Side-chain edits to a minibinder against a Bdellovibrio TetR family protein

The starting design is an 88-residue, three-helix minibinder that lays its first helix against a helical surface of the target, the TetR family transcriptional regulator C-terminal domain-containing protein from Bdellovibrio. All structures and binding effects described here are computed, and none is measured.

Target sequence: MEKMNTAKVSELNGLQGIFGFLRLISKSVDSKRLGEHLRWLGTEAEDPKVRKKVASYFAETRRIFYRLTQEAIANRELKAGLDAEDLAMTLEALVQGSIFQFGFLNEKNIERHLTNRISSVLQPYLITRPAITTK

Starting design: MSKKERIKKLAGFLGMFAAVLLFAFSAVKKDSKNPKAKKLADELIKKLKKLLEILQKGDDDIDFKEVFALEDEIDDLKDKIDEIEEKN

On the binder's first helix, Phe13, Met16, Phe17, Val20 and Phe23 meet a largely nonpolar stretch of the target that includes Phe21, Leu24, Leu41, Tyr57 and Ile64. Salt bridges surround this stretch. Binder Arg6 pairs with target Glu44, and loop residue Asp59 with target Arg33. From the third helix, Glu71 and Asp75 reach target Lys53, and Lys78 reaches target Glu60. Each candidate edits the binder and is compared with the best design so far.

Ala19Asn registers as a probable neutral change for predicted affinity. This first-helix position rests against target Leu24 as either alanine or asparagine. The amide finds no hydrogen-bond partner on the target, so the added polarity appears tolerated but unused. The starting design stays in place.

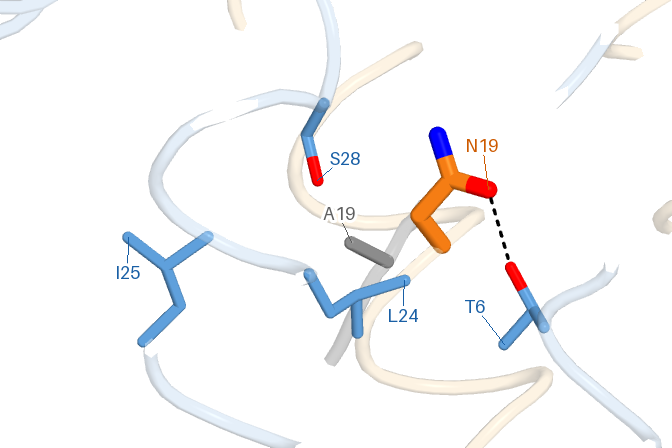
Ala19Asn near target Leu24, Ile25 and Ser28, with the old side chain in gray, the new one in orange and target residues in blue. These views use one predicted model apiece and draw its polar contacts as dashes; a bond that most other predictions lack is treated as absent in the text.

Grafting Arg6Ala+Glu71Arg onto the starting design is predicted to loosen its grip greatly. Alanine cannot keep the salt bridge to target Glu44, and arginine at binder position 71 replaces the acid that paired with target Lys53. Neither new residue holds a steady contact. The lost charge pairs are a likely cause, though their shares cannot be separated.

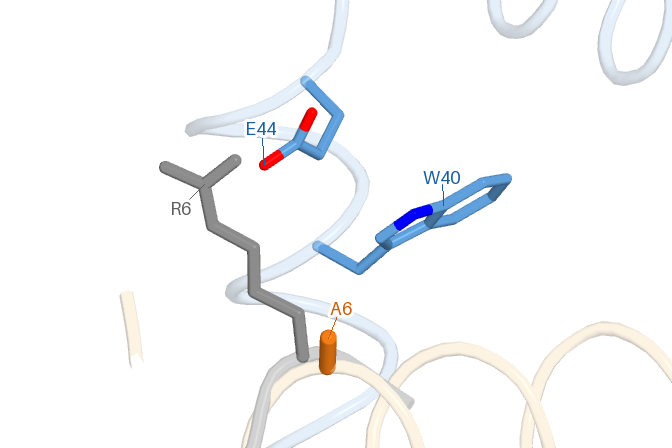
Arg6Ala with target Trp40 and Glu44.

The modelled outcome of Lys9Glu+Lys78Met is a severely destabilized complex. Binder Lys9 lay against target Glu36 and Trp40, and Lys78 paired with target Glu60. The edited binder cannot be placed reliably, so its contacts are unknown. Removing positive charges beside target acids, and making one of them negative, plausibly accounts for the result.

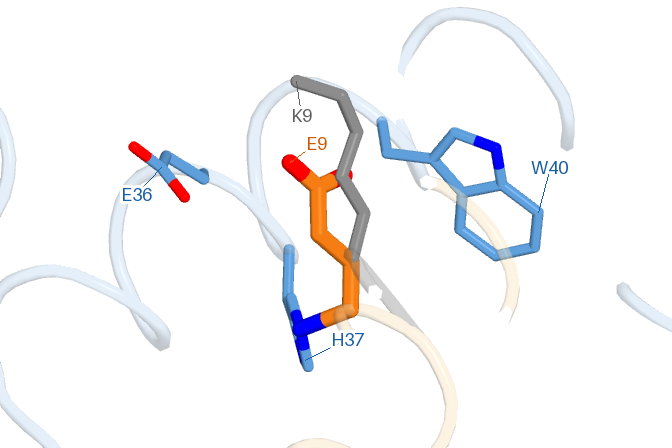
Lys9Glu with target Glu36, His37 and Trp40.

After Phe13Ser+Ala27Asp, the binder is expected to show a large loss in affinity. The Phe13 ring sat among target His37, Trp40, Leu41, Lys53, Val54 and Tyr57, whereas serine only grazes His37 and Leu41. Further along the first helix, Asp27 gains a salt bridge to target Arg67. The emptied hydrophobic pocket probably outweighs that gain.

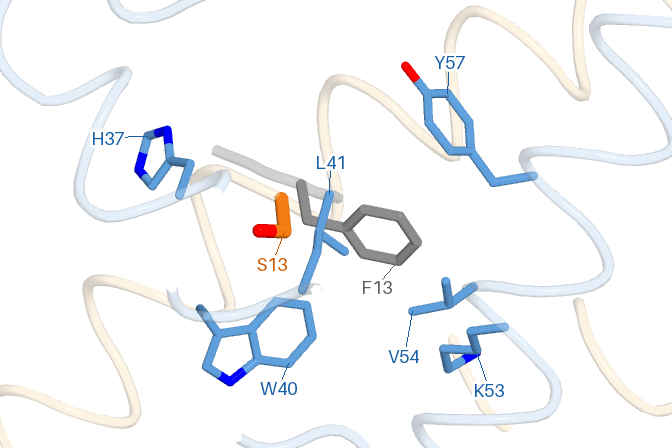
Phe13Ser with target His37, Trp40, Leu41, Lys53, Val54 and Tyr57.

Introducing Lys30Arg keeps predicted affinity about level. Lysine, at the end of the first helix, only brushed target Glu11. Arginine donates a hydrogen bond to the backbone of target Ser10 but also approaches the positive target Arg67, and these effects may cancel. The edit is not kept.

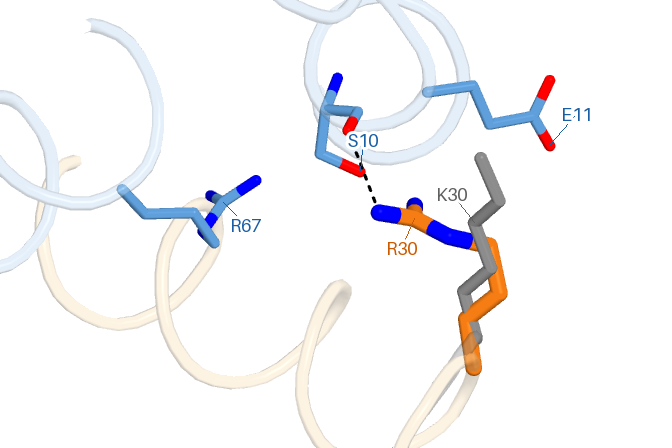
Lys30Arg with target Ser10, Glu11 and Arg67.

Leu10Phe+Val20Leu is expected to weaken the complex. Binder position 10 shifts from target Trp40 to Val50 and Lys53. Leu20 keeps valine's contacts with target Phe21, Tyr57 and Glu60 and adds Thr61 and Ile64. However, the binder loses its hydrogen bond and salt bridge to target Arg33, so the extra bulk may alter how it sits.

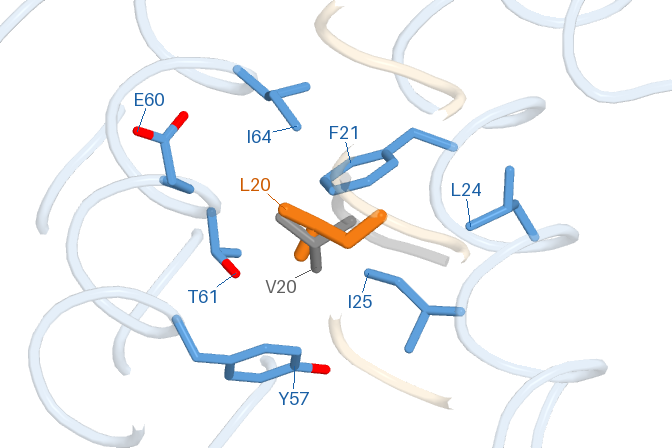
Val20Leu with target Phe21, Tyr57, Glu60, Thr61 and Ile64.

Asp75Glu registers as making little difference to predicted affinity. The longer acid on the third helix gives up the salt bridge to target Lys53 and only just reaches it. That bridge seems dispensable, perhaps because binder Glu71 pairs with the same lysine. The starting design remains the best design so far.

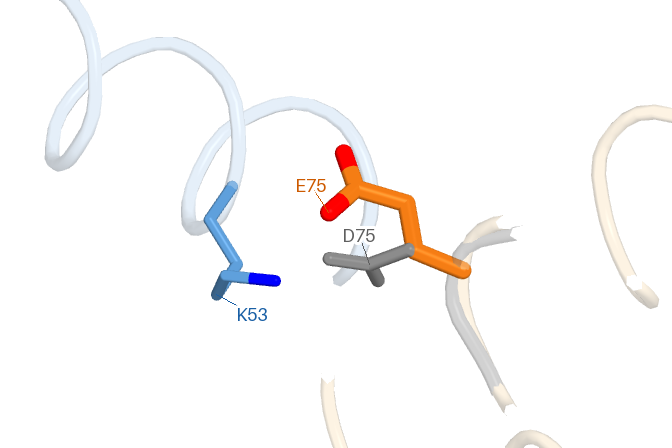
Asp75Glu with target Lys53.

Grafting Ala11Asp+Phe23Leu onto the starting design loosens its modelled grip. On the first helix, Asp11 turns a marginal contact with target Arg33 into a salt bridge. Leu23 still meets target Phe21 and Ile64 and adds Thr6, but loses Leu24 and Leu68. Leucine may cover this broad nonpolar patch less well than a ring, although neither edit is tested alone.

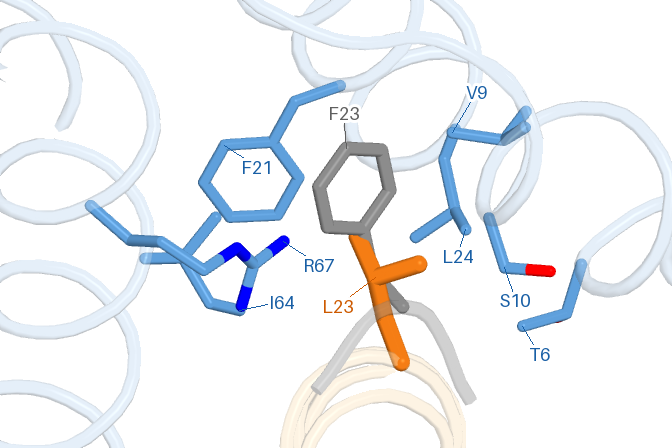
Phe23Leu with target Thr6, Phe21, Leu24 and Ile64.

The predicted outcome of Phe23Asn+Glu53Lys is a less stable complex. Asn23 hydrogen-bonds to target Arg67 and stays beside Phe21 and Ile64, but gives up Val9, Ser10, Leu24 and Leu68. Binder position 53, on the second helix, has no steady target contact with either charge. The missing ring is therefore the likelier cause.

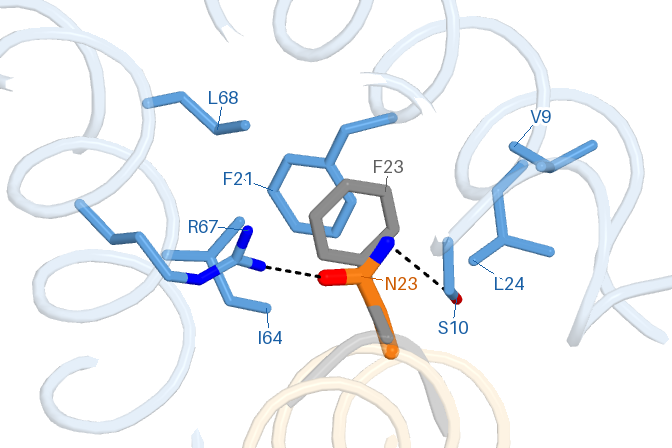
Phe23Asn with target Val9, Phe21, Leu24, Ile64, Arg67 and Leu68.

After Lys8Arg, the binder is expected to show a gain in affinity. Lysine at this early first-helix position had no lasting contact with the target, while arginine forms a salt bridge with target Glu36. Its longer reach and broad guanidinium group probably make the pairing easier. This candidate becomes the best design so far.

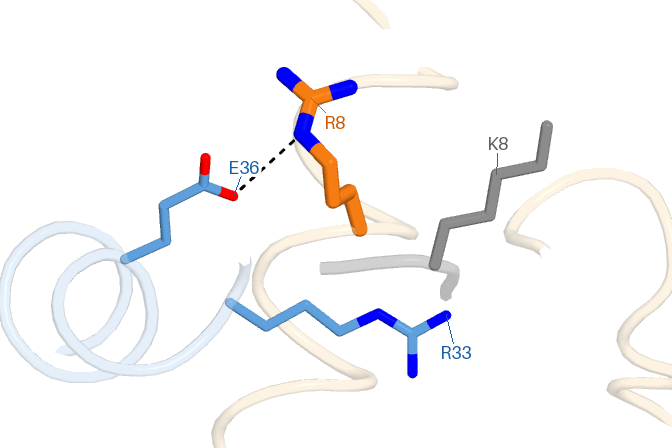
Lys8Arg with target Arg33 and Glu36.

Introducing Lys9Ser leaves predicted affinity roughly where it was. Serine keeps the contact with target Trp40 and trades Glu36 for His37, while binder Met1 settles against target Glu36, Arg39 and Trp40. Position 9 thus appears not to need a positive charge in this setting. Lys9 is retained.

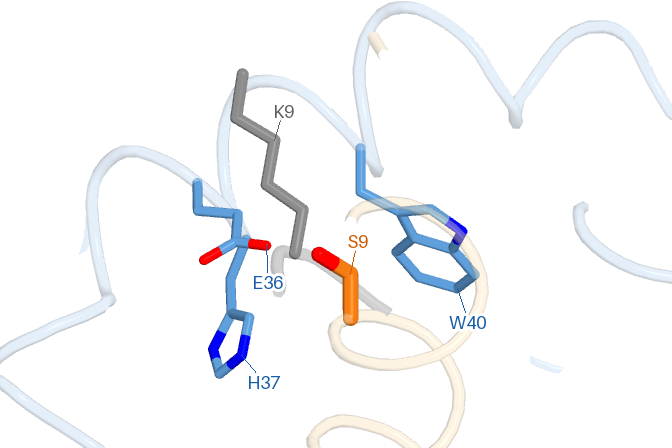
Lys9Ser with target Glu36, His37 and Trp40.

Leu52Met+Asp82Glu is expected to weaken the complex. In the best design so far, Leu52 on the second helix leans on target Ser28, a contact that methionine does not hold. On the third helix, Glu82 remains close to the like-charged target Glu60, as aspartate was. The pair seems to give up packing without relieving repulsion.

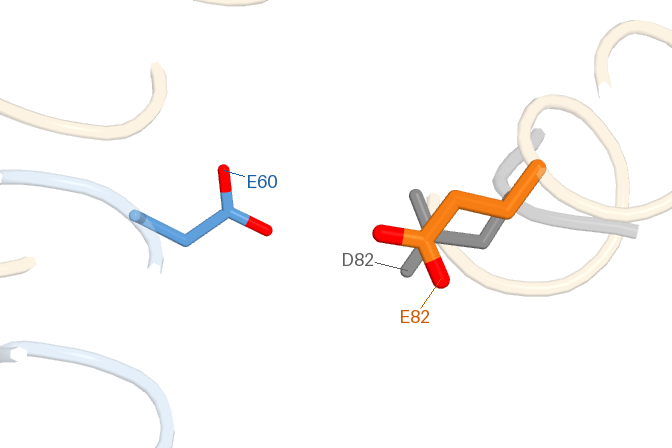
Asp82Glu with target Glu60.

Val20Pro+Leu52Ile registers as a large loss of predicted affinity. Pro20 keeps target Phe21 but loses Tyr57 and Glu60, and Ile52 lets go of target Ser28. Proline lacks the backbone amide hydrogen that a helix uses, so it may distort the main binding helix near its middle.

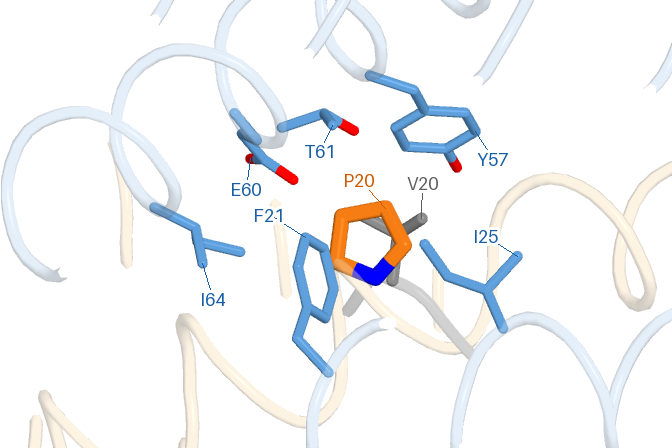
Val20Pro with target Phe21, Tyr57 and Glu60.

Grafting Gly15Ile+Leu52Ile onto the best design so far improves its modelled grip. Gly15 on the first helix hardly reached target Val29, whereas isoleucine rests against target Ser28, and Ile52 moves from Ser28 to target Met1. Binder Arg6 gains a salt bridge to target Asp47, although Arg8 loses its bridge to Glu36. Filling the space beside glycine may help, but the gain belongs to the pair, and both edits carry forward. The result also points to proline as the main liability in Val20Pro+Leu52Ile.

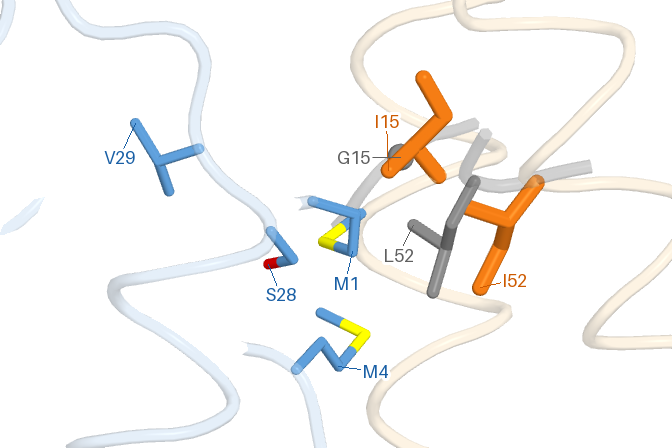
Gly15Ile+Leu52Ile with target Met1, Met4, Ser28 and Val29.

The computed outcome of Phe13Tyr+Leu21Val is a strongly destabilized complex. Tyr13 keeps target Leu41 but leaves Lys53, Val54 and Tyr57 for His37 and Leu38, which suggests that the pocket does not readily accept the hydroxyl. The shorter Val21, also on the first helix, nearly loses target Glu60. Either edit could contribute.

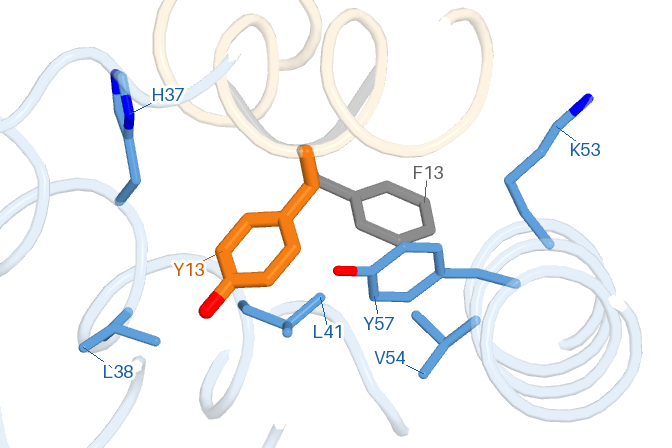
Phe13Tyr with target His37, Leu38, Leu41, Lys53, Val54 and Tyr57.

After Gly12Glu+Asn88Asp, the binder is expected to show a steep loss in affinity. Gly12 only skimmed target His37, and glutamate forms a salt bridge with target Arg33. At the binder's C terminus, Asp88 loses a faint contact with target Arg63. Binder Lys9 and Leu10 also leave target Glu44, and Arg6 loses its bridge to Asp47. A long side chain at position 12 may displace the start of the first helix.

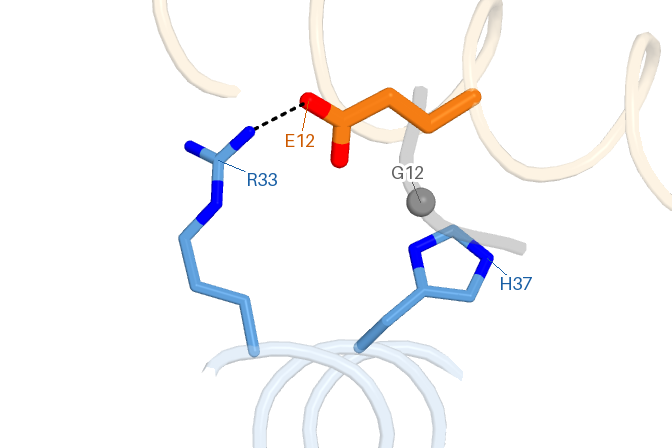
Gly12Glu with target Arg33 and His37.

Introducing Val20Thr+Phe23Tyr lowers predicted affinity. Threonine resembles valine in shape and keeps target Tyr57 and Glu60, but loses Phe21. Tyr23 retains the ring's contacts and adds target Ser10. Both edits bring a hydroxyl to a largely nonpolar surface without a new hydrogen bond to the target, which may carry a desolvation cost.

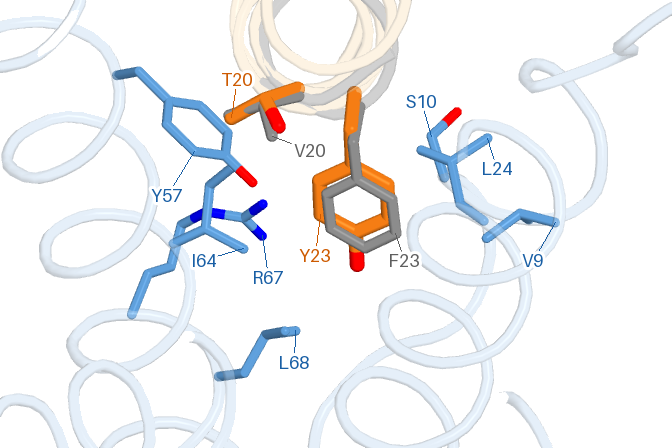
Val20Thr+Phe23Tyr with target Val9, Ser10, Leu24, Tyr57, Ile64 and Leu68.

Met16Arg+Ser26Leu is expected to strengthen the complex. Arg16 keeps methionine's contacts with target Ser28 and Val29, loses Tyr57 and Ile99, and forms no salt bridge. Ser26, late in the first helix, was barely within reach of target Thr6 and Ser10, while leucine lies against target Leu12, as Phe23 now does too. This added nonpolar contact may explain the gain, though neither edit is isolated. Both enter the best design so far.

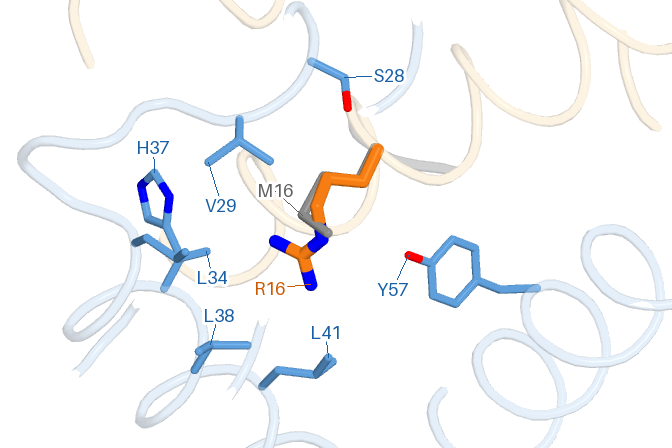
Met16Arg with target Ser28, Val29 and Tyr57.

Phe13Leu registers as about neutral for predicted affinity. Leucine keeps target Leu41, Val54 and Tyr57 and loses Lys53, while binder Arg16 comes into contact with target Tyr57. The pocket appears to need hydrophobic bulk more than an aromatic ring. Phe13 is retained.

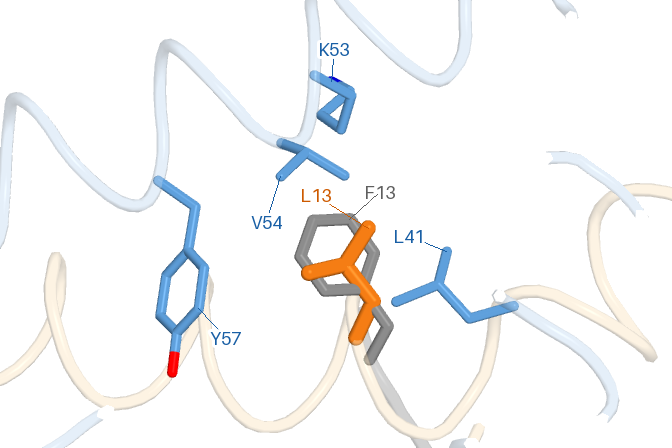
Phe13Leu with target Leu41, Lys53, Val54 and Tyr57.

The best design overall carries Lys8Arg+Gly15Ile+Met16Arg+Ser26Leu+Leu52Ile. It is predicted to bind far better than the starting design, and its interface is modelled with confidence.

Final design: MSKKERIRKLAGFLIRFAAVLLFAFLAVKKDSKNPKAKKLADELIKKLKKLIEILQKGDDDIDFKEVFALEDEIDDLKDKIDEIEEKN

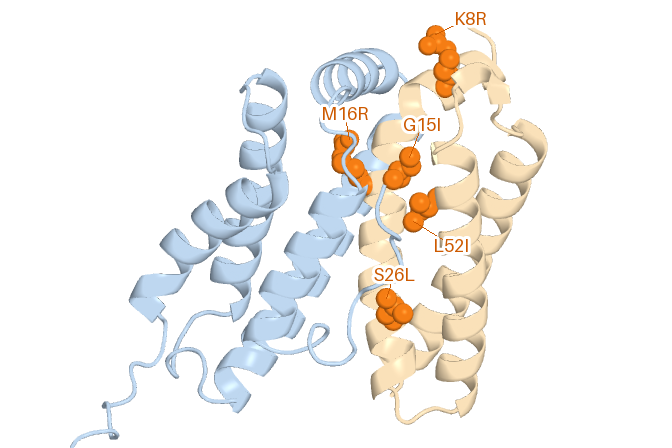
The whole final complex, with the target in pale blue, the binder in pale orange and side chains that differ from the start as orange spheres.

The predictions favor a binder whose first helix presents a nonpolar face to this target. Position 13 suits phenylalanine or leucine against target Leu41, Val54 and Tyr57, with binder Phe17 alongside. Position 20 suits valine against target Phe21 and Tyr57, and position 23 suits phenylalanine across target Phe21, Leu24, Ile64 and Leu68. Isoleucine at 15 and 52, arginine at 16 and leucine at 26 are favored in the pairs tested, and they meet target Ser28, Val29 and the N-terminal segment.

Around this core, the predictions favor keeping binder Arg6 opposite target Glu44 and Asp47, Glu71 opposite target Lys53, and Lys78 opposite target Glu60. Arginine at 8 helps on its own, although its salt bridge does not persist in the final model. Binder positions 9, 19, 30 and 75 tolerate serine, asparagine, arginine and glutamate, respectively.

The predictions disfavor candidates with serine or tyrosine at 13, proline, threonine or leucine at 20, leucine, asparagine or tyrosine at 23, or glutamate at 9 or 12. Each of these comes with a second edit, so the individual warnings are inferences. Across these candidates, a new salt bridge or hydrogen bond does not make up for lost packing along the first helix.